# Antibody Fv design against 2,3,4,5-tetrahydropyridine-2,6-dicarboxylate N-acetyltransferase

Target sequence: MMLSFSGKMPRDEGAVFVAANATVLGDVTLGRGVNIWYGAVLRADEGALILGENSNVQDNAVLHCDPGGQVVLGKNVTVGHSALVHGCTVGDNSLIGMHATILNHAVVGKNCIIGAGALVPEGMVIPDNSVAVGVPARVIKTIRDDQLAHNIENAKAYVEMGRQHAALGSHAEK

Starting Fv, with each chain numbered sequentially: VH: EVQLLESGGGLVQPGGSLRLSCAASGFRFRLSRISWVRQAPGKGLEWVSAISSKRKNTYYADSVKGRFTISRDNSKNTLYLQMNSLRAEDTAVYYCAKSGFVYDFLAFWGQGTLVTVSS VL: DIQMTQSPSSLSASVGDRVTITCRASQSSEDMFNWYQQKPGKAPKLLIYAAEELASGVPSRFSGSGSGTDFTLTISSLQPEDFATYYCQQDSEDVMTFGQGTKVEIK

Predicted structure:
């Protein structure tokens, strides 16, 4: 559900799916093709959340930031199931593994993989084309071409699946 | 539970051909990168070939390039290795093995199938 | 292709000994460096990934170190179940390369 807060309403610039039980509150921008899954919470009550084209926020994931901060997702970003993305930047084509945590002022570059359950500490910079894992996260290698292709294909698949799930709501109202 | 089961090994003459199969279960086969690794009797491990997920990028060791072809049938959850122009040095146990998405290491291995190239 | 050279190719040791196996890559890579254990008649088993990280269920007597072209596997106190062949492995240019193996035998 889309909620206004302090005079700011989420801006839908072409999202293909927002689950009925997701919470999208305040200064949130949803780019073209964005899809927000079941139970996700995008709470922009103290700052801004900006989601680039074709990005997905999967089931029970959380985007939030501290006062005056922001979350910026590039294009084709995947935020995996139950991930927490807090006050940080995630570049184009990056995949945030399920249950990973990205903390304030961290920068995840373009074309990255953050492994499931990883913790990217405050202020850490993950360079472009990195695979990082662990608690705390450590860059373990450069991304392969086939891993990057998988990230991009995954984002596209979620856009298509989002359209299918959106159609369920339209069908059910009849 | 990930399971990989190789089959199709046997005795073949030099210059002959053989097709190996790897039946897969317990994971999203179509999204997985899968490799063939071989081991000659009493020798070390040699990576042979890999195929990416549904985009079908294929990779080969120099020792088999031009002679072997890796393929997959995602509807049957099966990986194949077509081996042509076989030589005595191709005699080995052939394993299929896979990595997860994030890590490159081969976390899961089949039990292997023996290929013997002999007159 | 990158070549991986292990040293020694074989060794004999007693239970309780400290064992060190080295692996040298022909060129440096930022790709993952791993160690596998293989017992006769069995498929290889991952021991160490990313040069120093223990795989699940691997005893703490195993450790890995190194970077660039030079890597080391250490067994701090050899146990009867550790007699096996050990392989280093690294990716390069979308290929995987194994070392030739180090056989660890009981003395």
């Amino acid at each position: 559900m889309m909620l206004s807060f302090s005079g700011k309403m989420p801006r839908d610039e072409g999202a293909v799916f927002v689950a009925a039980n997701a919470t999208v509150l305040g200064d949130v921008t949803l780019g073209r093709g964005v899809n927000i899954w079941y139970g996700a919470v995008l709470r922009a009550d103290e700052g801004a959340l900006i989601l680039g084209e074709n990005s997905n926020v999967q089931d029970n994931a959380v985007l939030h930031c501290d006062p005056g901060g922001q979350v910026v997702l590039g294009k084709n970003v995947t935020v995996g199931h139950s991930a927490l993305v807090h006050g940080c930047t995630v570049g184009d084509n990056s995949l945030i593994g399920m249950h990973a945590t990205i903390l304030n002022h961290a920068v995840v570059g373009k074309n990255c993989i953050i492994g499931a359950g990883a913790l990217v500490p405050e202020g850490m910079v993950i360079p472009d084309n990195s695979v990082a894992v662990g608690v705390p996260a450590r860059v373990i290698k450069t991304i392969r071409d086939d891993q990057l292709a998988h990230n991009i294909e995954n984002a596209k698949a979620y856009v298509e699946m989002g359209r299918q799930h959106a159609a369920l709501g339209s069908h059910a109202e009849k | 539970e990930v399971q990989l089961l190789e089959s199709g090994g046997g005795l073949v003459q030099p210059g002959g051909s053989l097709r190996l199969s790897c039946a897969a279960s317990g994971f999203r086969f179509r999204l997985s990168r899968i490799s063939w690794v071989r081991q000659a009797p009493g020798k070390g491990l040699e990576w042979v070939s890999a195929i990416s997920s549904k985009r079908k990028n294929t990779y080969y060791a120099d020792s088999v390039k031009g002679r072997f072809t890796i393929s997959r049938d995602n509807s049957k959850n099966t990986l194949y290795l077509q081996m042509n122009s076989l030589r005595a040095e191709d005699t080995a146990v052939y394993y299929c093995a896979k990595s997860g998405f994030v890590y490159d290491f081969l976390a899961f291995w089949g039990q292997g199938t023996l290929v013997t190239v002999s007159s | 292709d990158i070549q991986m050279t292990q040293s020694p190719s074989s060794l004999s040791a007693s239970v309780g000994d400290r064992v060190t196996i080295t692996c040298r890559a022909s060129q440096s890579s930022e790709d993952m460096f791993n160690w596998y254990q293989q017992k006769p008649g069995k498929a290889p088993k991952l021991l160490i990934y990313a040069a120093e990280e223990l795989a699940s269920g691997v005893p703490s007597r195993f450790s890995g170190s190194g970077s660039g072209t030079d890597f080391t596997l250490t067994i701090s106190s050899l146990q009867p179940e550790d007699f096996a062949t050990y392989y280093c492995q690294q990716d390069s240019e979308d290929v995987m390369t194994f070392g030739q193996g180090t056989k660890v035998e009981i003395k």

All structures are computed, and every statement about binding rests on a prediction of the interface rather than a measurement.

## 1. Heavy-chain D104→N

Heavy-chain D104→N, in CDR-H3, is expected to reduce affinity. The aspartate lies against target K141 and forms salt bridges with both K141 and R144, whereas the variant cannot be placed reliably on the target. Asparagine keeps the size but loses the charge, which suggests that this basic patch needs an acidic partner. The starting Fv remains the working design.

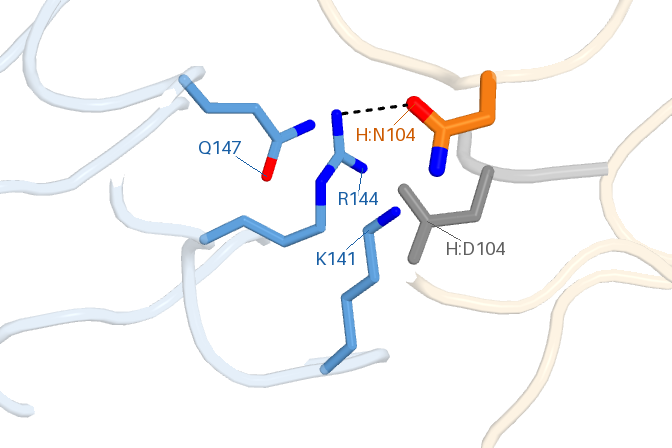
Heavy-chain D104→N beside target K141, R144 and Q147, with the old side chain gray, the new one orange and target residues blue. Each close-up shows one of several predicted models, with close polar atoms joined by dashes; some don't hold up in repeat predictions, and the text doesn't count them.

## 2. Heavy-chain R33→F

In CDR-H1, heavy-chain R33→F is computed to be unfavorable. The arginine touches target R144 and D146, bringing two positive charges close together. Phenylalanine removes that repulsion, yet no dependable binding mode emerges. A rigid ring may fit poorly here, though without a settled structure this is only an inference. R33 stays for now.

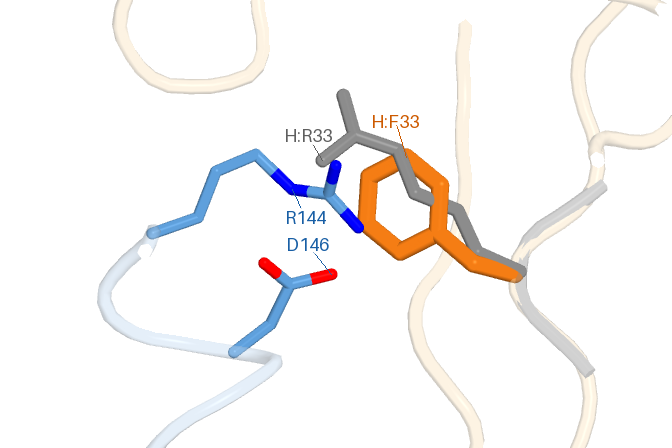
Heavy-chain R33→F, overlaid on the earlier design's pose, with target R144 and D146.

## 3. Heavy-chain F101→M

The CDR-H3 substitution heavy-chain F101→M is expected to reduce affinity. The phenylalanine nestles among target L95, I113, Q147 and H150, and its backbone hydrogen-bonds to Q147. With methionine the docking becomes uncertain. A flexible nonpolar chain is apparently a poor stand-in for a broad, flat ring, and the variant is dropped.

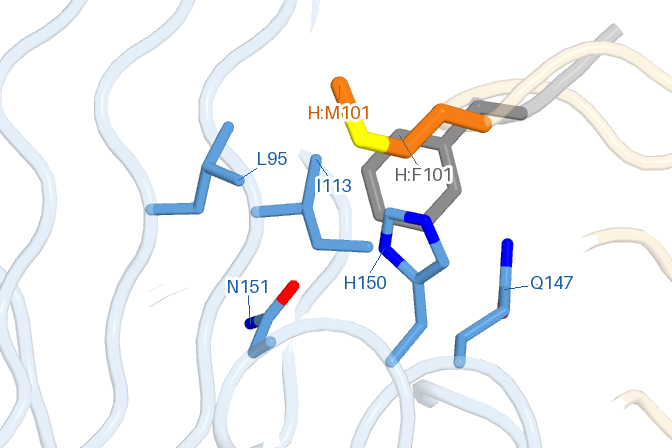
Heavy-chain F101→M among target L95, I113, Q147, H150 and N151.

## 4. Heavy-chain R33→L and V102→L

Together, heavy-chain R33→L in CDR-H1 and V102→L in CDR-H3 are computed to be unfavorable. In the working design, R33 meets target R144 and D146, while V102 rests on target I113 and makes a backbone hydrogen bond to Q147. One substitution removes a charge and the other enlarges a nonpolar side chain. The variant has no well-defined position on the target, and the loss cannot be assigned to either leucine. The pair is set aside.

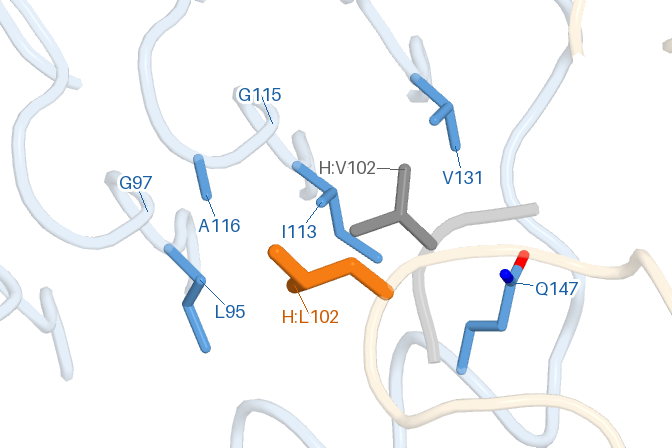
Heavy-chain V102→L near target I113, G115, V131 and Q147.

## 5. Heavy-chain Y103→N

Heavy-chain Y103→N, in CDR-H3, is expected to reduce affinity. The tyrosine covers V133 and I140, two hydrophobic strand residues of the target. Asparagine is probably too short and polar to shield them, and the modelled complex is no longer trustworthy. Y103 is retained.

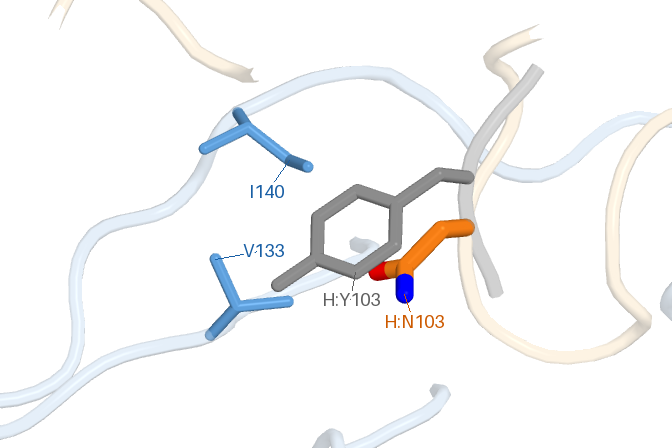
Heavy-chain Y103→N with target V133 and I140.

## 6. Heavy-chain F101→Q

Glutamine in CDR-H3, heavy-chain F101→Q, is computed to be unfavorable. It exchanges the ring that contacts target L95, I113, Q147 and H150 for a polar amide, and the Fv's placement becomes unclear. Taken with the methionine variant, this points to a need for aromatic shape and bulk. The working design is unchanged.

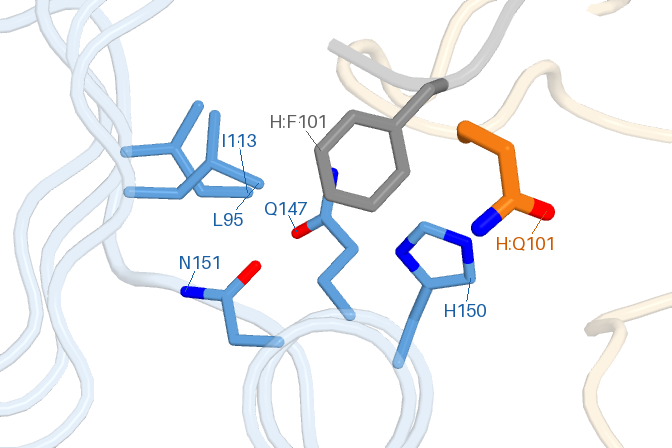
Heavy-chain F101→Q among target L95, I113, Q147, H150 and N151.

## 7. Light-chain S29→I and D31→E

Light-chain S29→I and D31→E, both in CDR-L1, are expected to enhance affinity. Position 29 has no consistent contact with the target before or after. D31 only grazes target K141 and T142, whereas E31 forms a salt bridge with target R138. Elsewhere, heavy-chain V102 loses its contact with target I113.

Glutamate's longer reach is a plausible source of the gain, although the two substitutions are not tested separately. Both enter the working design.

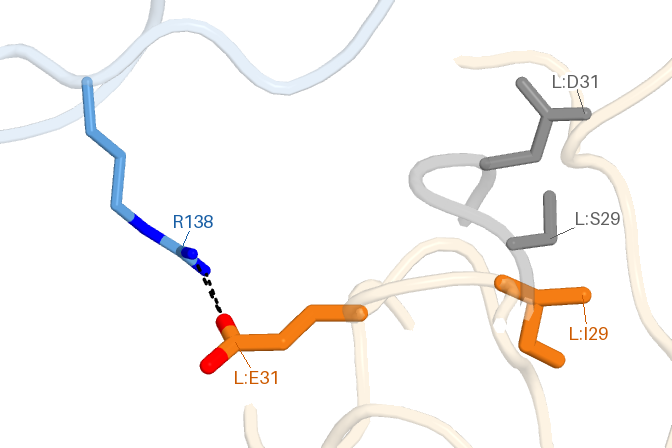
Light-chain D31→E and S29→I with target R138, the old binder overlaid on the new pose.

## 8. Heavy-chain R33→K and N57→R

Combining heavy-chain R33→K in CDR-H1 with N57→R in CDR-H2 is computed to be unfavorable. Lysine preserves the positive charge next to target R144, while the long arginine replaces an asparagine that hydrogen-bonds to target D145. Although arginine could in principle pair with that acid, the variant finds no convincing orientation. Either substitution may be responsible, and neither is kept.

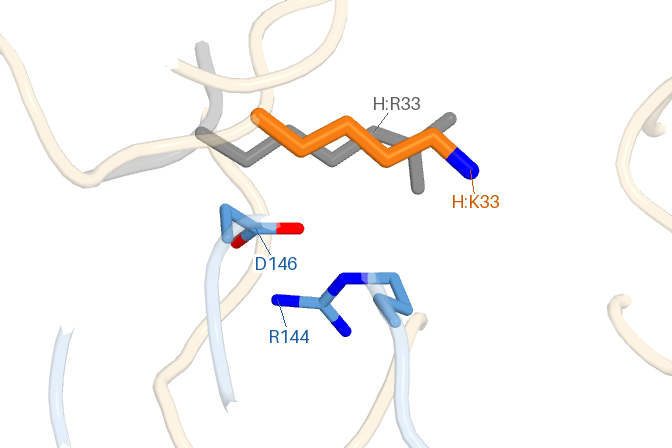
Heavy-chain R33→K beside target R144 and D146.

## 9. Heavy-chain R33→L

On its own, heavy-chain R33→L is expected to enhance affinity greatly. Leucine maintains the contact with target R144 without bringing a like charge to it, and heavy-chain G100 gains a backbone hydrogen bond to R144. Relieving the repulsion probably lets that target arginine settle against CDR-H3.

Neutrality alone does not seem to be enough, given the phenylalanine variant, so leucine's smaller size may also matter. Variant 4 contains this same leucine but also V102→L, and like the phenylalanine variant it predates the light-chain substitutions, so neither comparison is exact. L33 joins the working design.

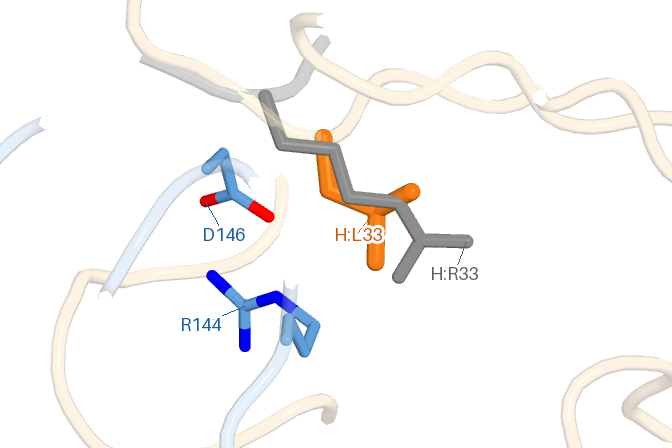
Heavy-chain R33→L beside target R144 and D146.

## 10. Heavy-chain L33→E and light-chain E53→D

Heavy-chain L33→E with light-chain E53→D, in CDR-L2, is computed to be strongly unfavorable. L33 leans on target R144, while light-chain E53 has no persistent target contact in the working design. The variant's binding mode is unresolved.

Glutamate might seem a natural partner for R144, but it would also sit near target D146, and heavy-chain D104 already supplies an acid to that arginine. Crowded negative charge is one possible explanation, though the light-chain substitution may contribute. Both are discarded.

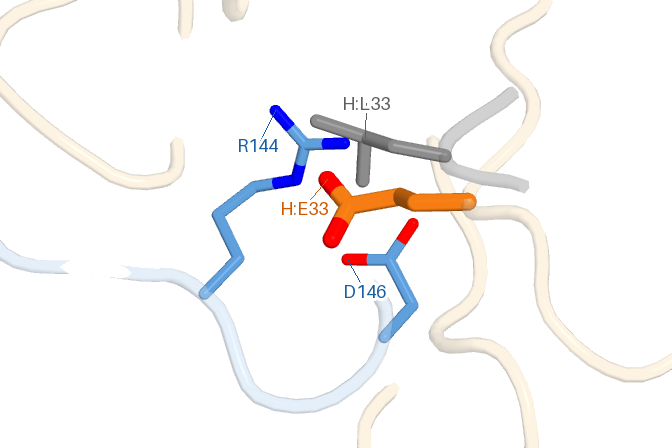
Heavy-chain L33→E beside target R144 and D146.

## 11. Heavy-chain R30→H and R55→S

Heavy-chain R30→H in CDR-H1 and R55→S in CDR-H2 are together expected to enhance affinity. R30 forms a salt bridge with E153 on the target's helix, and histidine trades this for a hydrogen bond and close side-chain contact with the same residue. Neither arginine nor serine at position 55 engages the target steadily.

The compact ring may fit the helix surface better, or shedding positive charge may help overall, and the pair cannot distinguish these ideas. Both substitutions are carried forward.

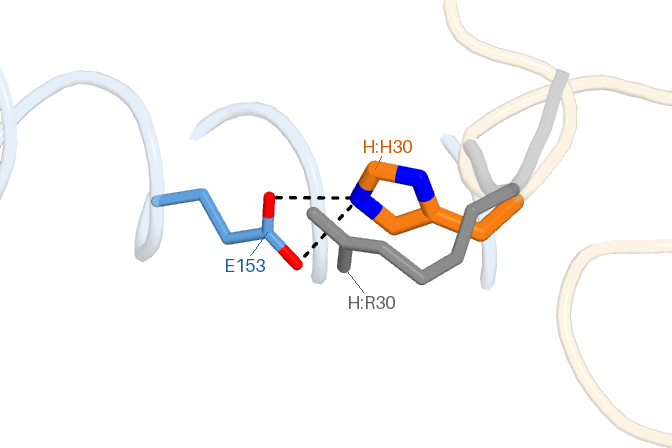
Heavy-chain R30→H with target E153.

## 12. Heavy-chain K54→V and V102→L

Heavy-chain K54→V in CDR-H2, paired with V102→L, is expected to reduce affinity. K54 brushes target D145, and valine makes no lasting contact. L102 preserves the backbone hydrogen bond to target Q147 and reaches target G115, V131 and V133, but heavy-chain S53 loses its contact with target D146.

The added hydrophobic contact may come at the cost of CDR-H2's fit on the helix. Both variants containing L102 fare worse, though each carries a second substitution. The working design keeps K54 and V102.

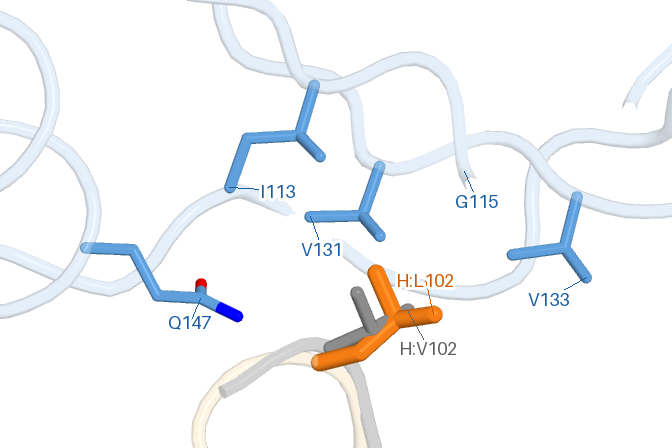
Heavy-chain V102→L among target I113, G115, V131, V133 and Q147.

## 13. Heavy-chain L31→R and S53→K

Heavy-chain L31→R in CDR-H1 and S53→K in CDR-H2 are jointly computed to be strongly unfavorable. L31 lies along target A149, H150 and E153, while S53 touches target D146 and makes a backbone hydrogen bond to D145. With both replaced, no credible complex is predicted. Despite the nearby acids, long basic side chains may be too bulky where these loops hug the helix. Their separate effects are unknown, and neither is adopted.

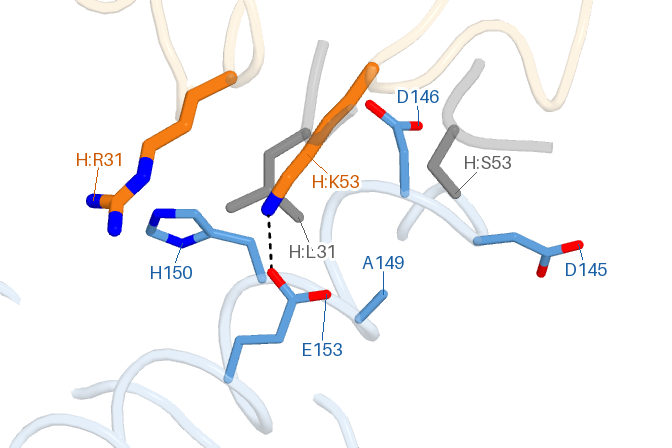
Heavy-chain L31→R and S53→K along target D145, D146, A149, H150 and E153.

## 14. Heavy-chain K56→G and light-chain M32→H

Heavy-chain K56→G in CDR-H2 with light-chain M32→H in CDR-L1 is computed to be about neutral. Position 56 has no regular target contact in either form. M32 rests against target I140, and histidine keeps that contact, adds one with target K141 and hydrogen-bonds to the I140 backbone. The new interactions bring no net predicted gain, perhaps because burying a polar ring has its own cost or because the glycine offsets them. The working design stays as it is.

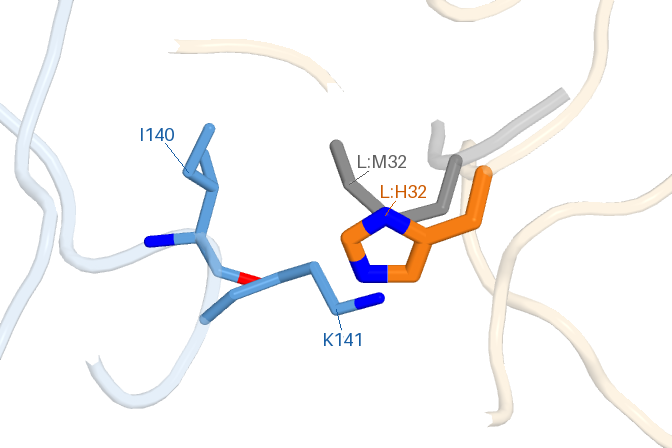
Light-chain M32→H with target I140 and K141.

## 15. Heavy-chain K54→Y and V102→S

Heavy-chain K54→Y with V102→S is expected to reduce affinity sharply. Beforehand, K54 makes only marginal contact with target D145, and V102 hydrogen-bonds to target Q147 through its backbone. Afterward, the Fv's position is in doubt. Serine could make the same backbone bond, so valine may help by shaping CDR-H3, or the loss may arise at position 54, which also changes in variant 12. The variant is not pursued.

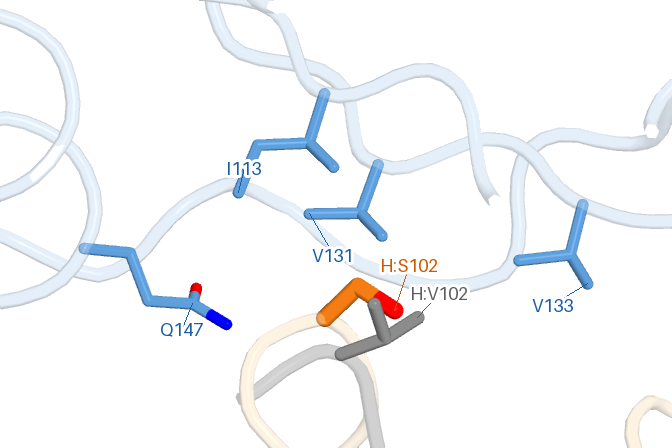
Heavy-chain V102→S near target I113, V131, V133 and Q147.

## 16. Heavy-chain S52→N

Heavy-chain S52→N, in CDR-H2, is expected to leave affinity roughly unchanged. Serine hydrogen-bonds to target D145 and touches D146. Asparagine stays against D146 and moves its hydrogen bonding to that residue's side chain and backbone, while heavy-chain Y103 gains a backbone hydrogen bond to target R144. This looks like an exchange of comparable polar interactions, and S52 is kept.

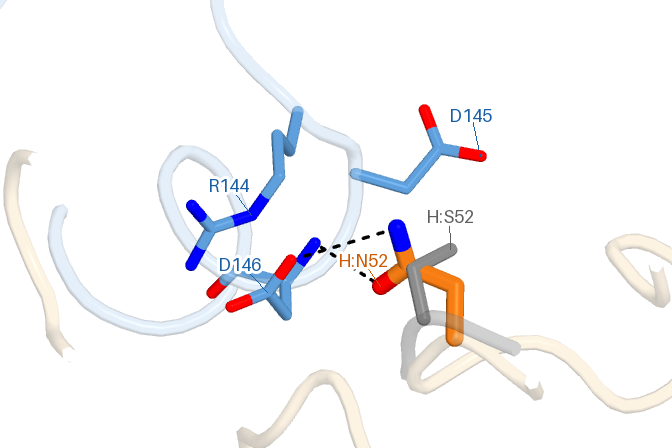
Heavy-chain S52→N with target R144, D145 and D146.

## The final design and what the target wants

The best design overall is variant 11, which carries light-chain S29→I and D31→E and heavy-chain R30→H, R33→L and R55→S. Its interface is predicted with confidence, and its expected affinity is far above that of the starting Fv.

Final sequence: VH: EVQLLESGGGLVQPGGSLRLSCAASGFRFHLSLISWVRQAPGKGLEWVSAISSKSKNTYYADSVKGRFTISRDNSKNTLYLQMNSLRAEDTAVYYCAKSGFVYDFLAFWGQGTLVTVSS VL: DIQMTQSPSSLSASVGDRVTITCRASQSIEEMFNWYQQKPGKAPKLLIYAAEELASGVPSRFSGSGSGTDFTLTISSLQPEDFATYYCQQDSEDVMTFGQGTKVEIK

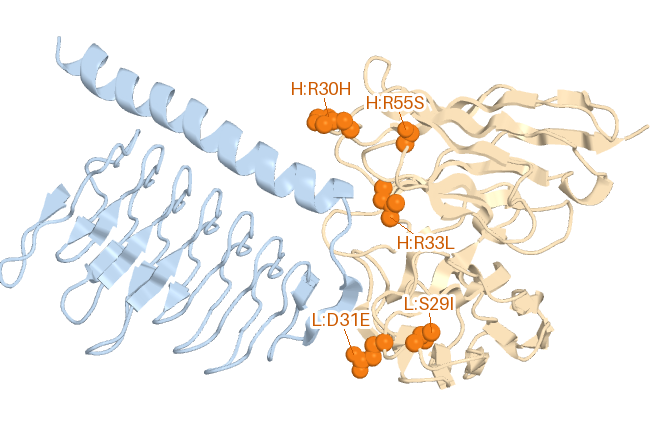
The final complex, with the target pale blue, the binder pale orange and side chains that differ from the start as orange spheres.

The predictions favor a CDR-H3 with two aromatics and an acid: heavy-chain F101 against target I113, Q147 and H150, Y103 over target V133 and I140, and D104 bridging target K141 and R144. Between the rings, valine remains the preferred residue at heavy-chain 102. Beside target R144, heavy-chain 33 does best as leucine, a neutral, medium-sized side chain and the only substitution computed to help on its own. On the light chain, the favored design has E31 reaching target R138 and M32 against target I140.

Along the target's helix, the predictions favor compact polar residues at heavy-chain 52, 53 and 57 facing target D145 and D146. Farther along, heavy-chain L31 covers target A149, H150 and E153, with hydrogen bonds from heavy-chain R28 to H150 and from H30 to E153.

They argue against replacing the CDR-H3 rings with smaller or flexible side chains, neutralizing heavy-chain D104, or placing a positive charge or a bulky ring next to target R144. With less certainty, since the evidence comes from paired substitutions, they also disfavor an acid at heavy-chain 33 and long basic side chains at heavy-chain 31, 53 or 57. Opposite charges and extra contacts alone do not guarantee better predicted binding.